Client: The target is a DUF721 domain-containing protein from Candidatus Uhrbacteria: MALSSIKSLLTRALTQHGIAGGVEAAQAIAAMEEEIEKRWGEDGRRGITVKYFKNGAIAVSCTSSVWAQEIQLKGKEILEAVRENLGNKVEIERVRFVA

The starting design is an 80-residue minibinder: SLIITLFDIVIDALANGYDEVDELPKLLKRIVVNNGIVMELDDDVYKEIASKIKSRLNPYNARKMMELLDDLREIKRRRQ

Co-folded model of the target and the binder:
């Protein structure tokens, strides 16, 4: 059984329980976390928490304005890397800052 | 319950020879945690999933899936 078939079964189960896009959200969050660790290591992972993915936006919470500024300055590069990590199959439009 | 359905899909895939050693359990964990489904993991649900893991999977896959299940139980505990 191919991975794509397994993902389809998971997607159908999630959708039947009202969770549209649950597989893509999990993948987007994981890819964003990997990118943060790649760029800033454990310090970045502590300073930037990836909260959810919804409506094309990756929601992050930052411990300080310094981390928020880093994401604002590098957001385009980060999102391009995340999209590429996912084979450009998940539509990711922007980063959203949340509490 | 949705968490049992999701585990059944992954257990079935592993039991039928799906070979990607690490990716499927990781994906399942991310889905269950990121969508709040971990809160469904009470003792009865844990026991049912654990029984399926141990009865249907080879020792290597069973160990990886039991580690996942135990991680999820700890995550639920911390969120309560």
């Amino acid at each position: 059984m191919a991975l794509s078939s397994i993902k389809s079964l998971l997607t159908r189960a999630l959708t039947q329980h009202g969770i549209a896009g649950g597989v893509e959200a999990a993948q987007a969050i994981a890819a964003m976390e990997e990118e943060i660790e790649k760029r800033w290591g454990e310090d970045g992972r502590r300073g930037i928490t990836v909260k959810y993915f919804k409506n094309g936006a990756i929601a992050v919470s930052c411990t300080s304005s310094v981390w928020a500024q880093e994401i604002q300055l590098k957001g385009k590069e980060i999102l391009e890397a995340v999209r590429e990590n996912l084979g450009n199959k998940v539509e990711i439009e922007r980063v959203r800052f949340v509490a | 319950s949705l968490i049992i359905t999701l585990f059944d899909i992954v257990i079935d895939a592993l039991a039928n020879g799906y070979d990607e050693v690490d990716e499927l359990p990781k994906l399942l964990k991310r889905i269950v945690v990121n969508n709040g489904i971990v809160m469904e993991l009470d003792d009865d649900v844990y026991k049912e999933i654990a029984s399926k893991i141990k009865s249907r999977l080879n020792p290597y896959n069973a160990r990886k899936m039991m580690e996942l299940l135990d991680d999820l139980r700890e995550i639920k505990r911390r969120r309560q």

What is the site like?

Consultant: It is mostly helical, with a hydrophobic strip formed by target Leu3, Ile6, Leu10 and Leu14, then a stretch running from Gly22 to acidic Glu33 and Glu34. Every binding verdict here is computed from the interface of a predicted structure, with nothing measured. Each mutant builds on the best binder so far, the parent sequence.

Client: Binder Lys29 and Ala62 make no steady target contact. Is binding predicted to be better with K29E+A62R?

Consultant: No, about the same, so the parent sequence stays. Neither replacement engages the target, which probably explains it.

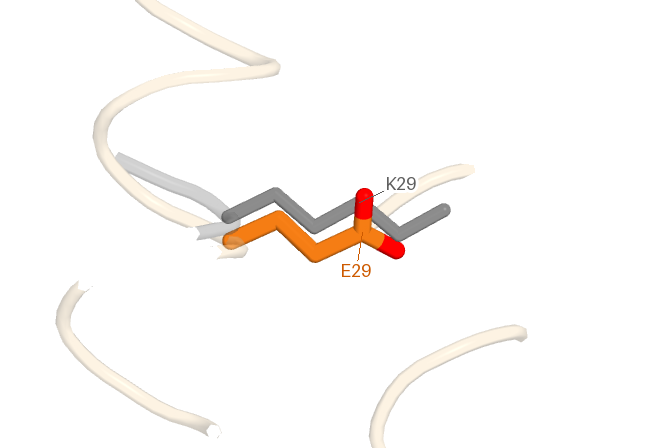
K29E, with no target residue nearby; close-ups show old side chains gray, new ones orange and target residues blue. Throughout, dashed lines are the polar contacts of just the one model drawn; the discussion ignores those that don't recur across predictions.

Client: In helix 2, binder Arg30 touches target Ala26 and Ala30, and binder Asn34 touches target Ile29. True or false: R30N+N34H strengthens predicted binding.

Consultant: True, modelled binding improves, and this becomes the parent sequence. Asn30 only grazes the target, while His34 meets target Ala26 and Ile29, and binder Ile31 gains target Leu10 and Ala26. The helix may sit more snugly, though neither mutation can be credited alone.

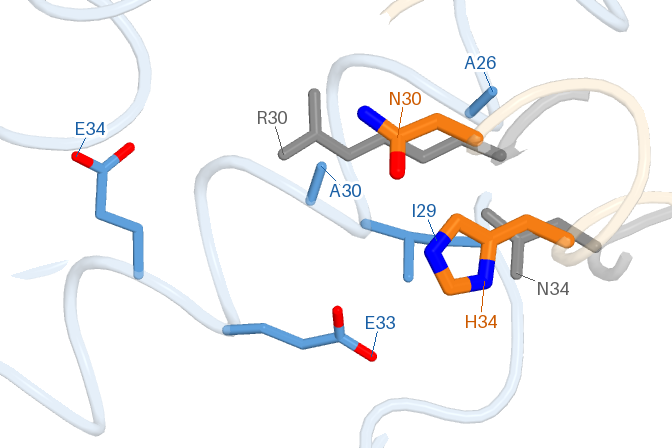
R30N+N34H beside target Ala26, Ile29, Ala30 and Glu33.

Client: Binder Tyr18, in a loop, rests on target Leu3 and Ile6. Would Y18F be expected to mature affinity?

Consultant: No, predicted affinity stays flat, so it is not kept. Phe18 retains both contacts and adds target Met1 and Ala2, suggesting the hydroxyl matters little.

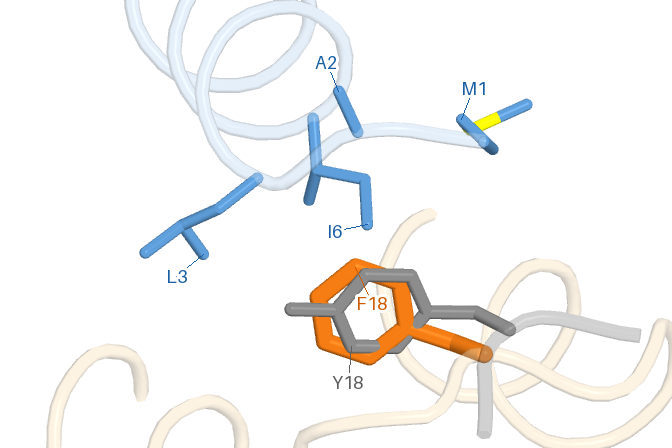
Y18F beside target Met1, Ala2, Leu3 and Ile6.

Client: Binder Leu2, in helix 1, lies against target Ala13, Leu14 and His17, while binder Asn30 skims target Ala26 and Ala30. In what direction, if any, would L2Y+N30L move modelled binding?

Consultant: Sharply downward in the prediction, with no reliable placement of the binder. Tyrosine may be too bulky there, but the mutations cannot be separated.

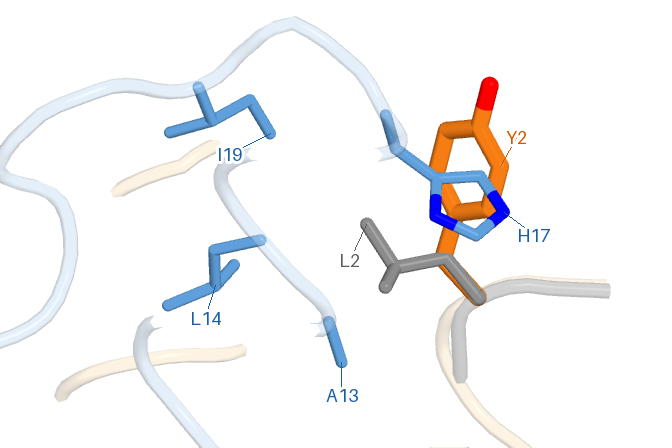
L2Y laid onto the parent's pose, near target Ala13, Leu14 and His17.

Client: Binder Glu23, in helix 2, touches target Leu3. Any predicted binding penalty from E23M?

Consultant: Yes, a computed penalty. Met23 keeps that contact, while binder Asn35 loses its packing against target Gly22. The local contacts offer no explanation.

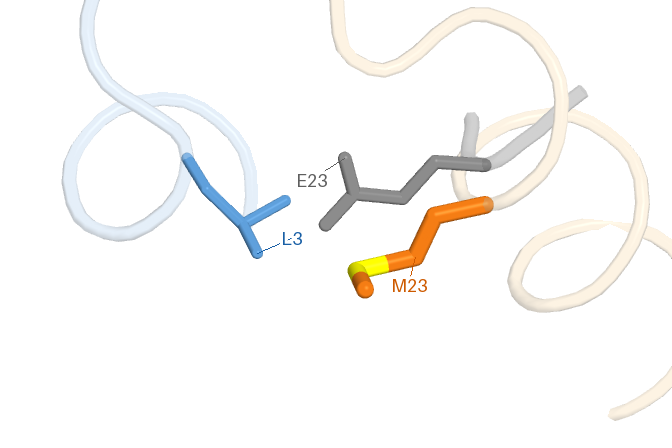
E23M beside target Leu3.

Client: Binder Ile31, in helix 2, nestles among target Leu10, Leu14, Val23 and Ala26. Could you help me understand how I31Q affects recognition?

Consultant: Predicted recognition suffers badly. Gln31 merely brushes target Leu14 and Gly22; a polar amide probably suits this greasy patch poorly.

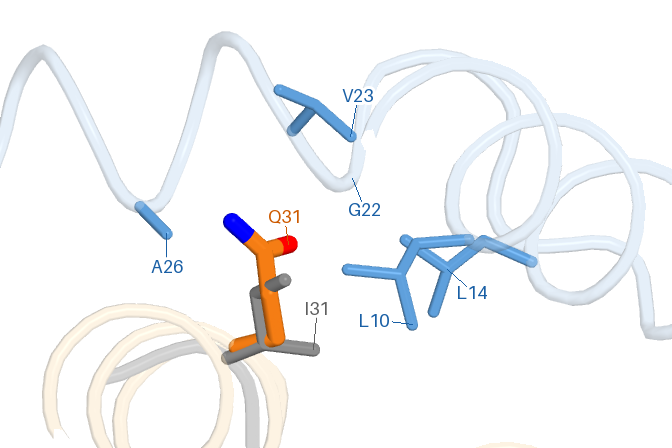
I31Q among target Leu10, Leu14, Gly22, Val23 and Ala26.

Client: With binder Glu23 on target Leu3 and binder Ile31 in that same patch, is binding predicted to be better with E23A+I31F?

Consultant: No, it is predicted to be far worse. Ala23 keeps its contact, but Phe31 shifts to target Lys7 and Leu10, and binder Asn35 loses its hydrogen bond to target Gly22's backbone. The ring may be too large, displacing the helix.

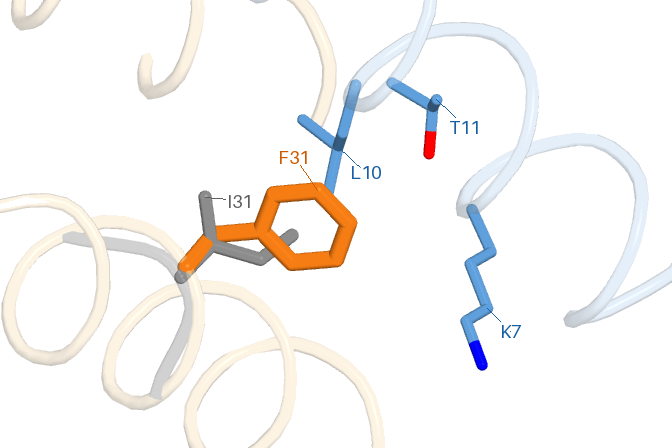
I31F near target Lys7, Leu10 and Thr11, with the old binder laid onto the new pose.

Client: In helix 1, binder Leu6 contacts target Leu10 and Leu14, and binder Ala13 contacts target Ile6. True or false: L6I+A13V strengthens predicted binding.

Consultant: False; modelled binding gets weaker. Binder Val13 keeps its partner, but binder Ile6 loses target Leu14, perhaps because branching nearer the backbone shortens its reach.

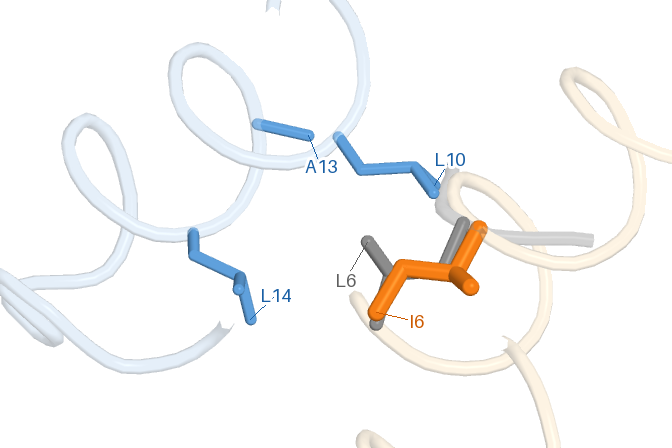
L6I beside target Leu10, Ala13 and Leu14.

Client: Binder His34 leans on target Ala26 and Ile29. Would H34Q be expected to mature affinity?

Consultant: No, it erodes predicted affinity. Gln34 keeps only target Ile29, and binder Ile31 and Asn35 lose packing too. The ring seems to help seat this stretch of helix.

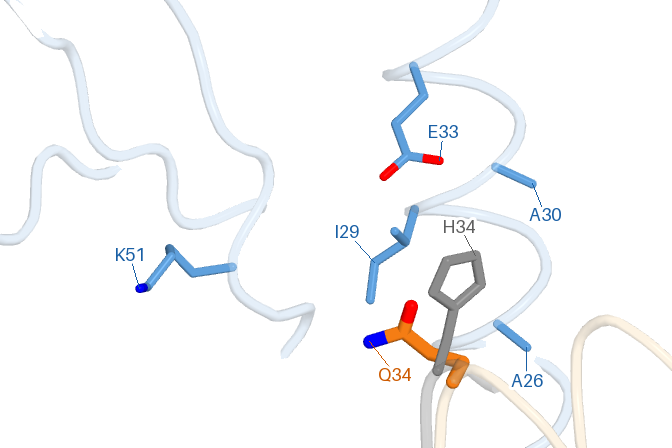
H34Q near target Ala26, Ile29, Ala30 and Glu33.

Client: Binder Asn30 skims target Ala26 and Ala30, a turn from that histidine. In what direction, if any, would N30Q+H34Q move modelled binding?

Consultant: Downward, by prediction. Gln30 reaches target Ala30, but Gln34 again lacks target Ala26. The longer neighbour apparently cannot compensate for the missing ring.

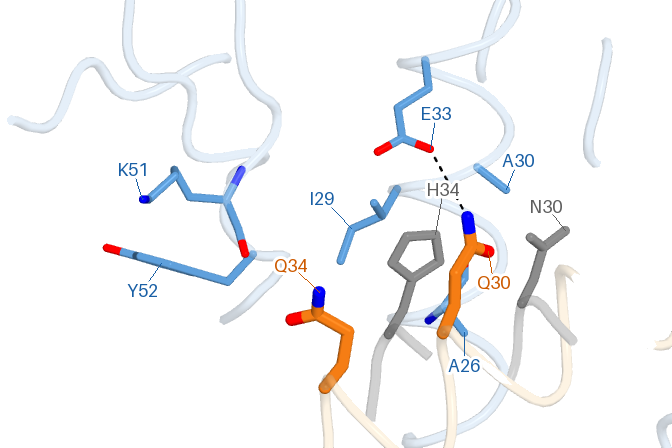
N30Q+H34Q near target Ala26, Ile29, Ala30 and Glu33.

Client: Binder Leu6 spans target Leu10 and Leu14, and binder Glu23 meets target Leu3. Any predicted binding penalty from L6I+E23W?

Consultant: Yes, a penalty is expected. Trp23 touches target Leu3 and Lys7, while binder Tyr18 loses target Leu3. Binder Ile6 again misses target Leu14, a plausible but unisolated cause.

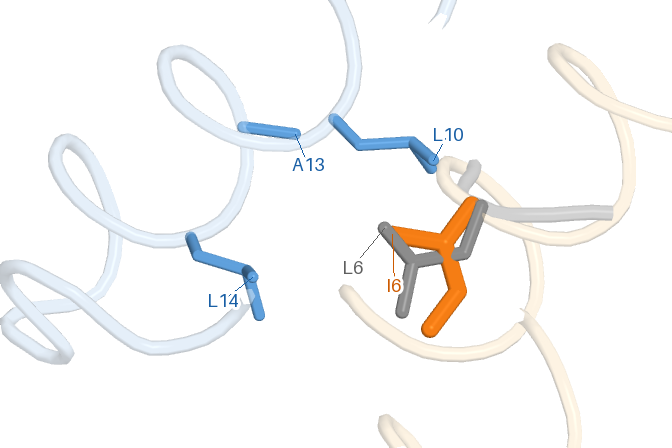
L6I, from L6I+E23W, beside target Leu10, Ala13 and Leu14.

Client: Binder Leu2 sits against target Ala13, Leu14 and His17, and binder Glu23 against target Leu3. I wonder what L2Q+E23D does to recognition.

Consultant: Modelled recognition suffers greatly, and no dependable bound arrangement emerges. Both mutants replacing Leu2 behave this way, suggesting a hydrophobic anchor, although each carries another mutation.

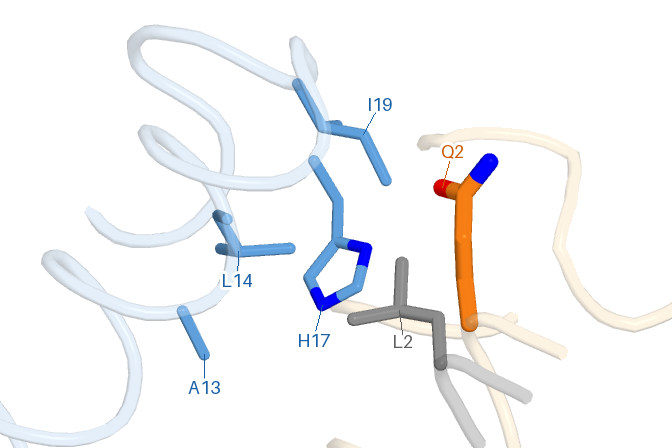
L2Q near target Ala13, Leu14, His17 and Ile19.

Client: Binder Ile31 contacts target Leu10, Leu14, Val23 and Ala26. Is binding predicted to be better with I31M?

Consultant: No, computed binding is far worse. Met31 touches the same residues, but binder Leu2 loses target Leu14, and binder Asn35 loses its hold on target Gly22. Isoleucine's compact, branched shape probably matters beyond its hydrophobicity.

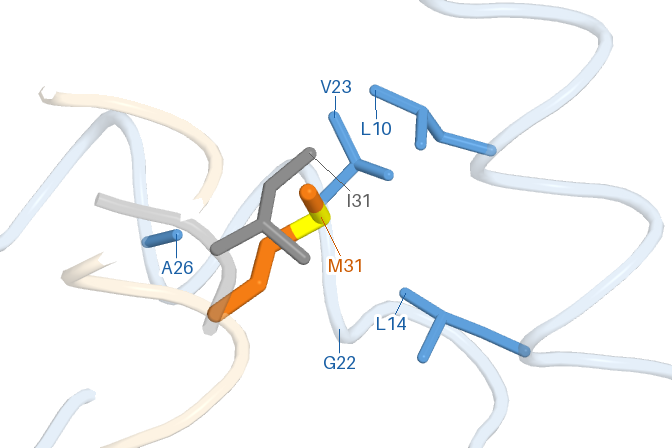
I31M among target Leu10, Leu14, Gly22, Val23 and Ala26.

Client: In helix 2, binder Pro25 has no steady target contact, while Asn35 touches target Ile19 and Gly22, hydrogen-bonding to the latter's backbone. True or false: P25V+N35L strengthens predicted binding.

Consultant: True, modelled binding improves, giving a new parent sequence. Val25 stays off the interface, and Leu35 lies against target Leu14 and Gly22. Binder Lys26 gains a salt bridge to target Glu34, and binder His34 a hydrogen bond to target Glu33, though contacts with target Ile19 and Val23 go. Added hydrophobic packing, a helix relaxed by removing proline, or both could be responsible.

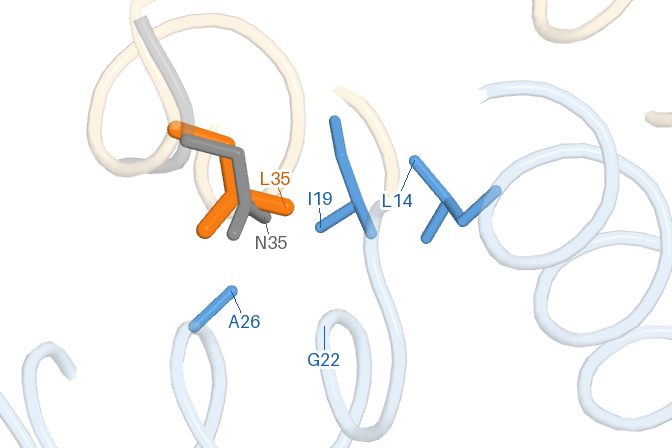
N35L near target Leu14, Ile19, Gly22 and Ala26.

Client: Binder Glu23 touches target Leu3, and binder Leu35 now covers target Leu14 and Gly22. Would E23F+L35H be expected to mature affinity?

Consultant: No, predicted affinity stays flat, and the parent sequence stands. Phe23 keeps target Leu3; His35 meets target Ile19 and Gly22 and restores the backbone hydrogen bond. Packing lost on target Leu10 and Leu14 may offset that.

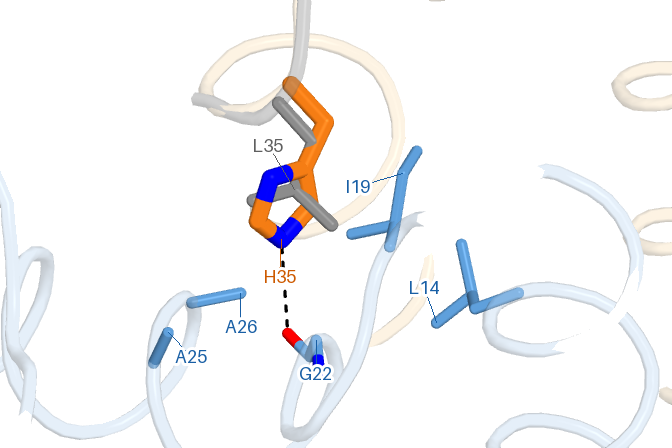
L35H near target Leu14, Ile19 and Gly22.

Client: Binder Tyr60, in helix 4, has no lasting target contact. In what direction, if any, would Y60K move modelled binding?

Consultant: Upward in the prediction, so it joins the parent sequence. Lys60 does not engage the target either, so the contacts leave this gain unexplained.

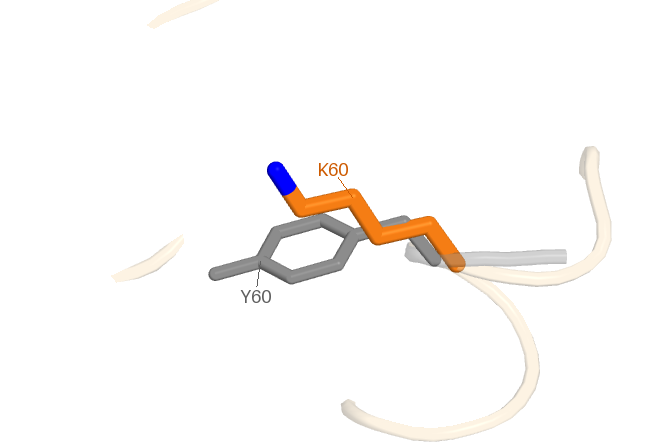
Y60K, with no target residue close enough to draw.

Client: Binder Leu24, in helix 2, rests on target Ile6. Any predicted binding penalty from L24Y?

Consultant: Yes, a large computed penalty. Tyr24 touches target Leu3 and Ile6 and hydrogen-bonds to target Met1's backbone, but binder Tyr18 loses both its partners. The new ring appears to crowd out the existing one.

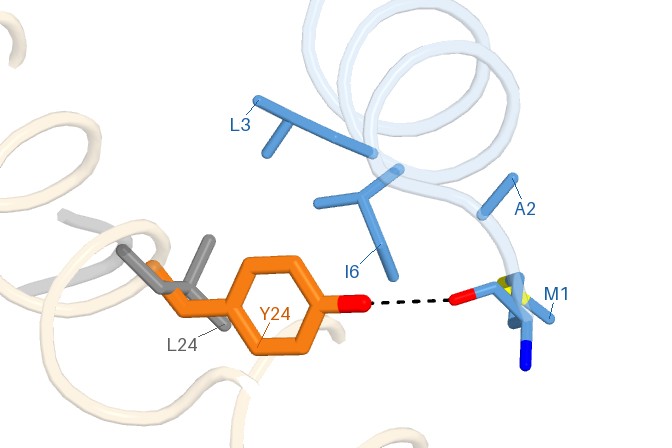
L24Y beside target Met1, Ala2, Leu3 and Ile6.

Client: Binder Glu23 now only grazes target Leu3, while binder Lys26 pairs with target Glu34. Could you help me understand how E23S+K26G affects recognition?

Consultant: Predicted recognition suffers severely. Neither new residue holds a target contact. Losing the salt bridge is a likely cause, and glycine may also loosen the helix.

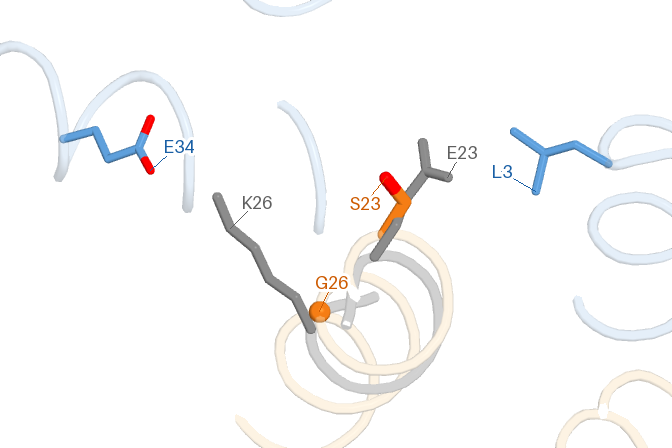
E23S+K26G near target Leu3 and Glu34.

Client: Which design comes out best overall?

Consultant: The one carrying P25V+R30N+N34H+N35L+Y60K, with a confidently modelled interface and far better predicted binding than the start: SLIITLFDIVIDALANGYDEVDELVKLLKNIVVHLGIVMELDDDVYKEIASKIKSRLNPKNARKMMELLDDLREIKRRRQ

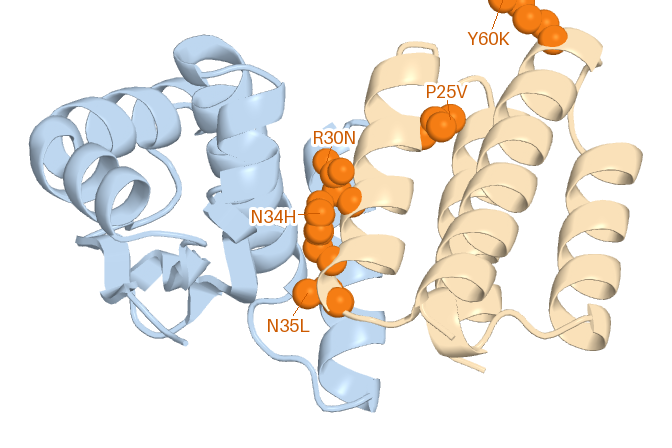
The final complex, target pale blue and binder pale orange, with side chains changed from the start as orange spheres.

Client: What does this target want from a binder?

Consultant: The predictions favor closely fitting aliphatic side chains along its hydrophobic strip. Binder Leu2, Leu6, Ile9, Leu27 and especially Ile31 cover the region around target Leu10 and Leu14. Binder Ala13, Leu24 and an aromatic ring at position 18 surround target Ile6. Leucine suits binder position 35, though histidine does comparably alongside E23F.

Toward the acidic end, they favor binder Lys26 for target Glu34 and binder His34 for target Ile29 and Glu33. Binder Val25 and Asn30 are retained without individual evidence, and Lys60 helps for unclear reasons.

They argue against polar, aromatic or flexible replacements for binder Ile31, tyrosine at 24 and glutamine at 34. Paired mutations also caution against replacing binder Leu2, Leu6 or Lys26. Above all, they favor side chains that fit without disturbing their neighbours' packing.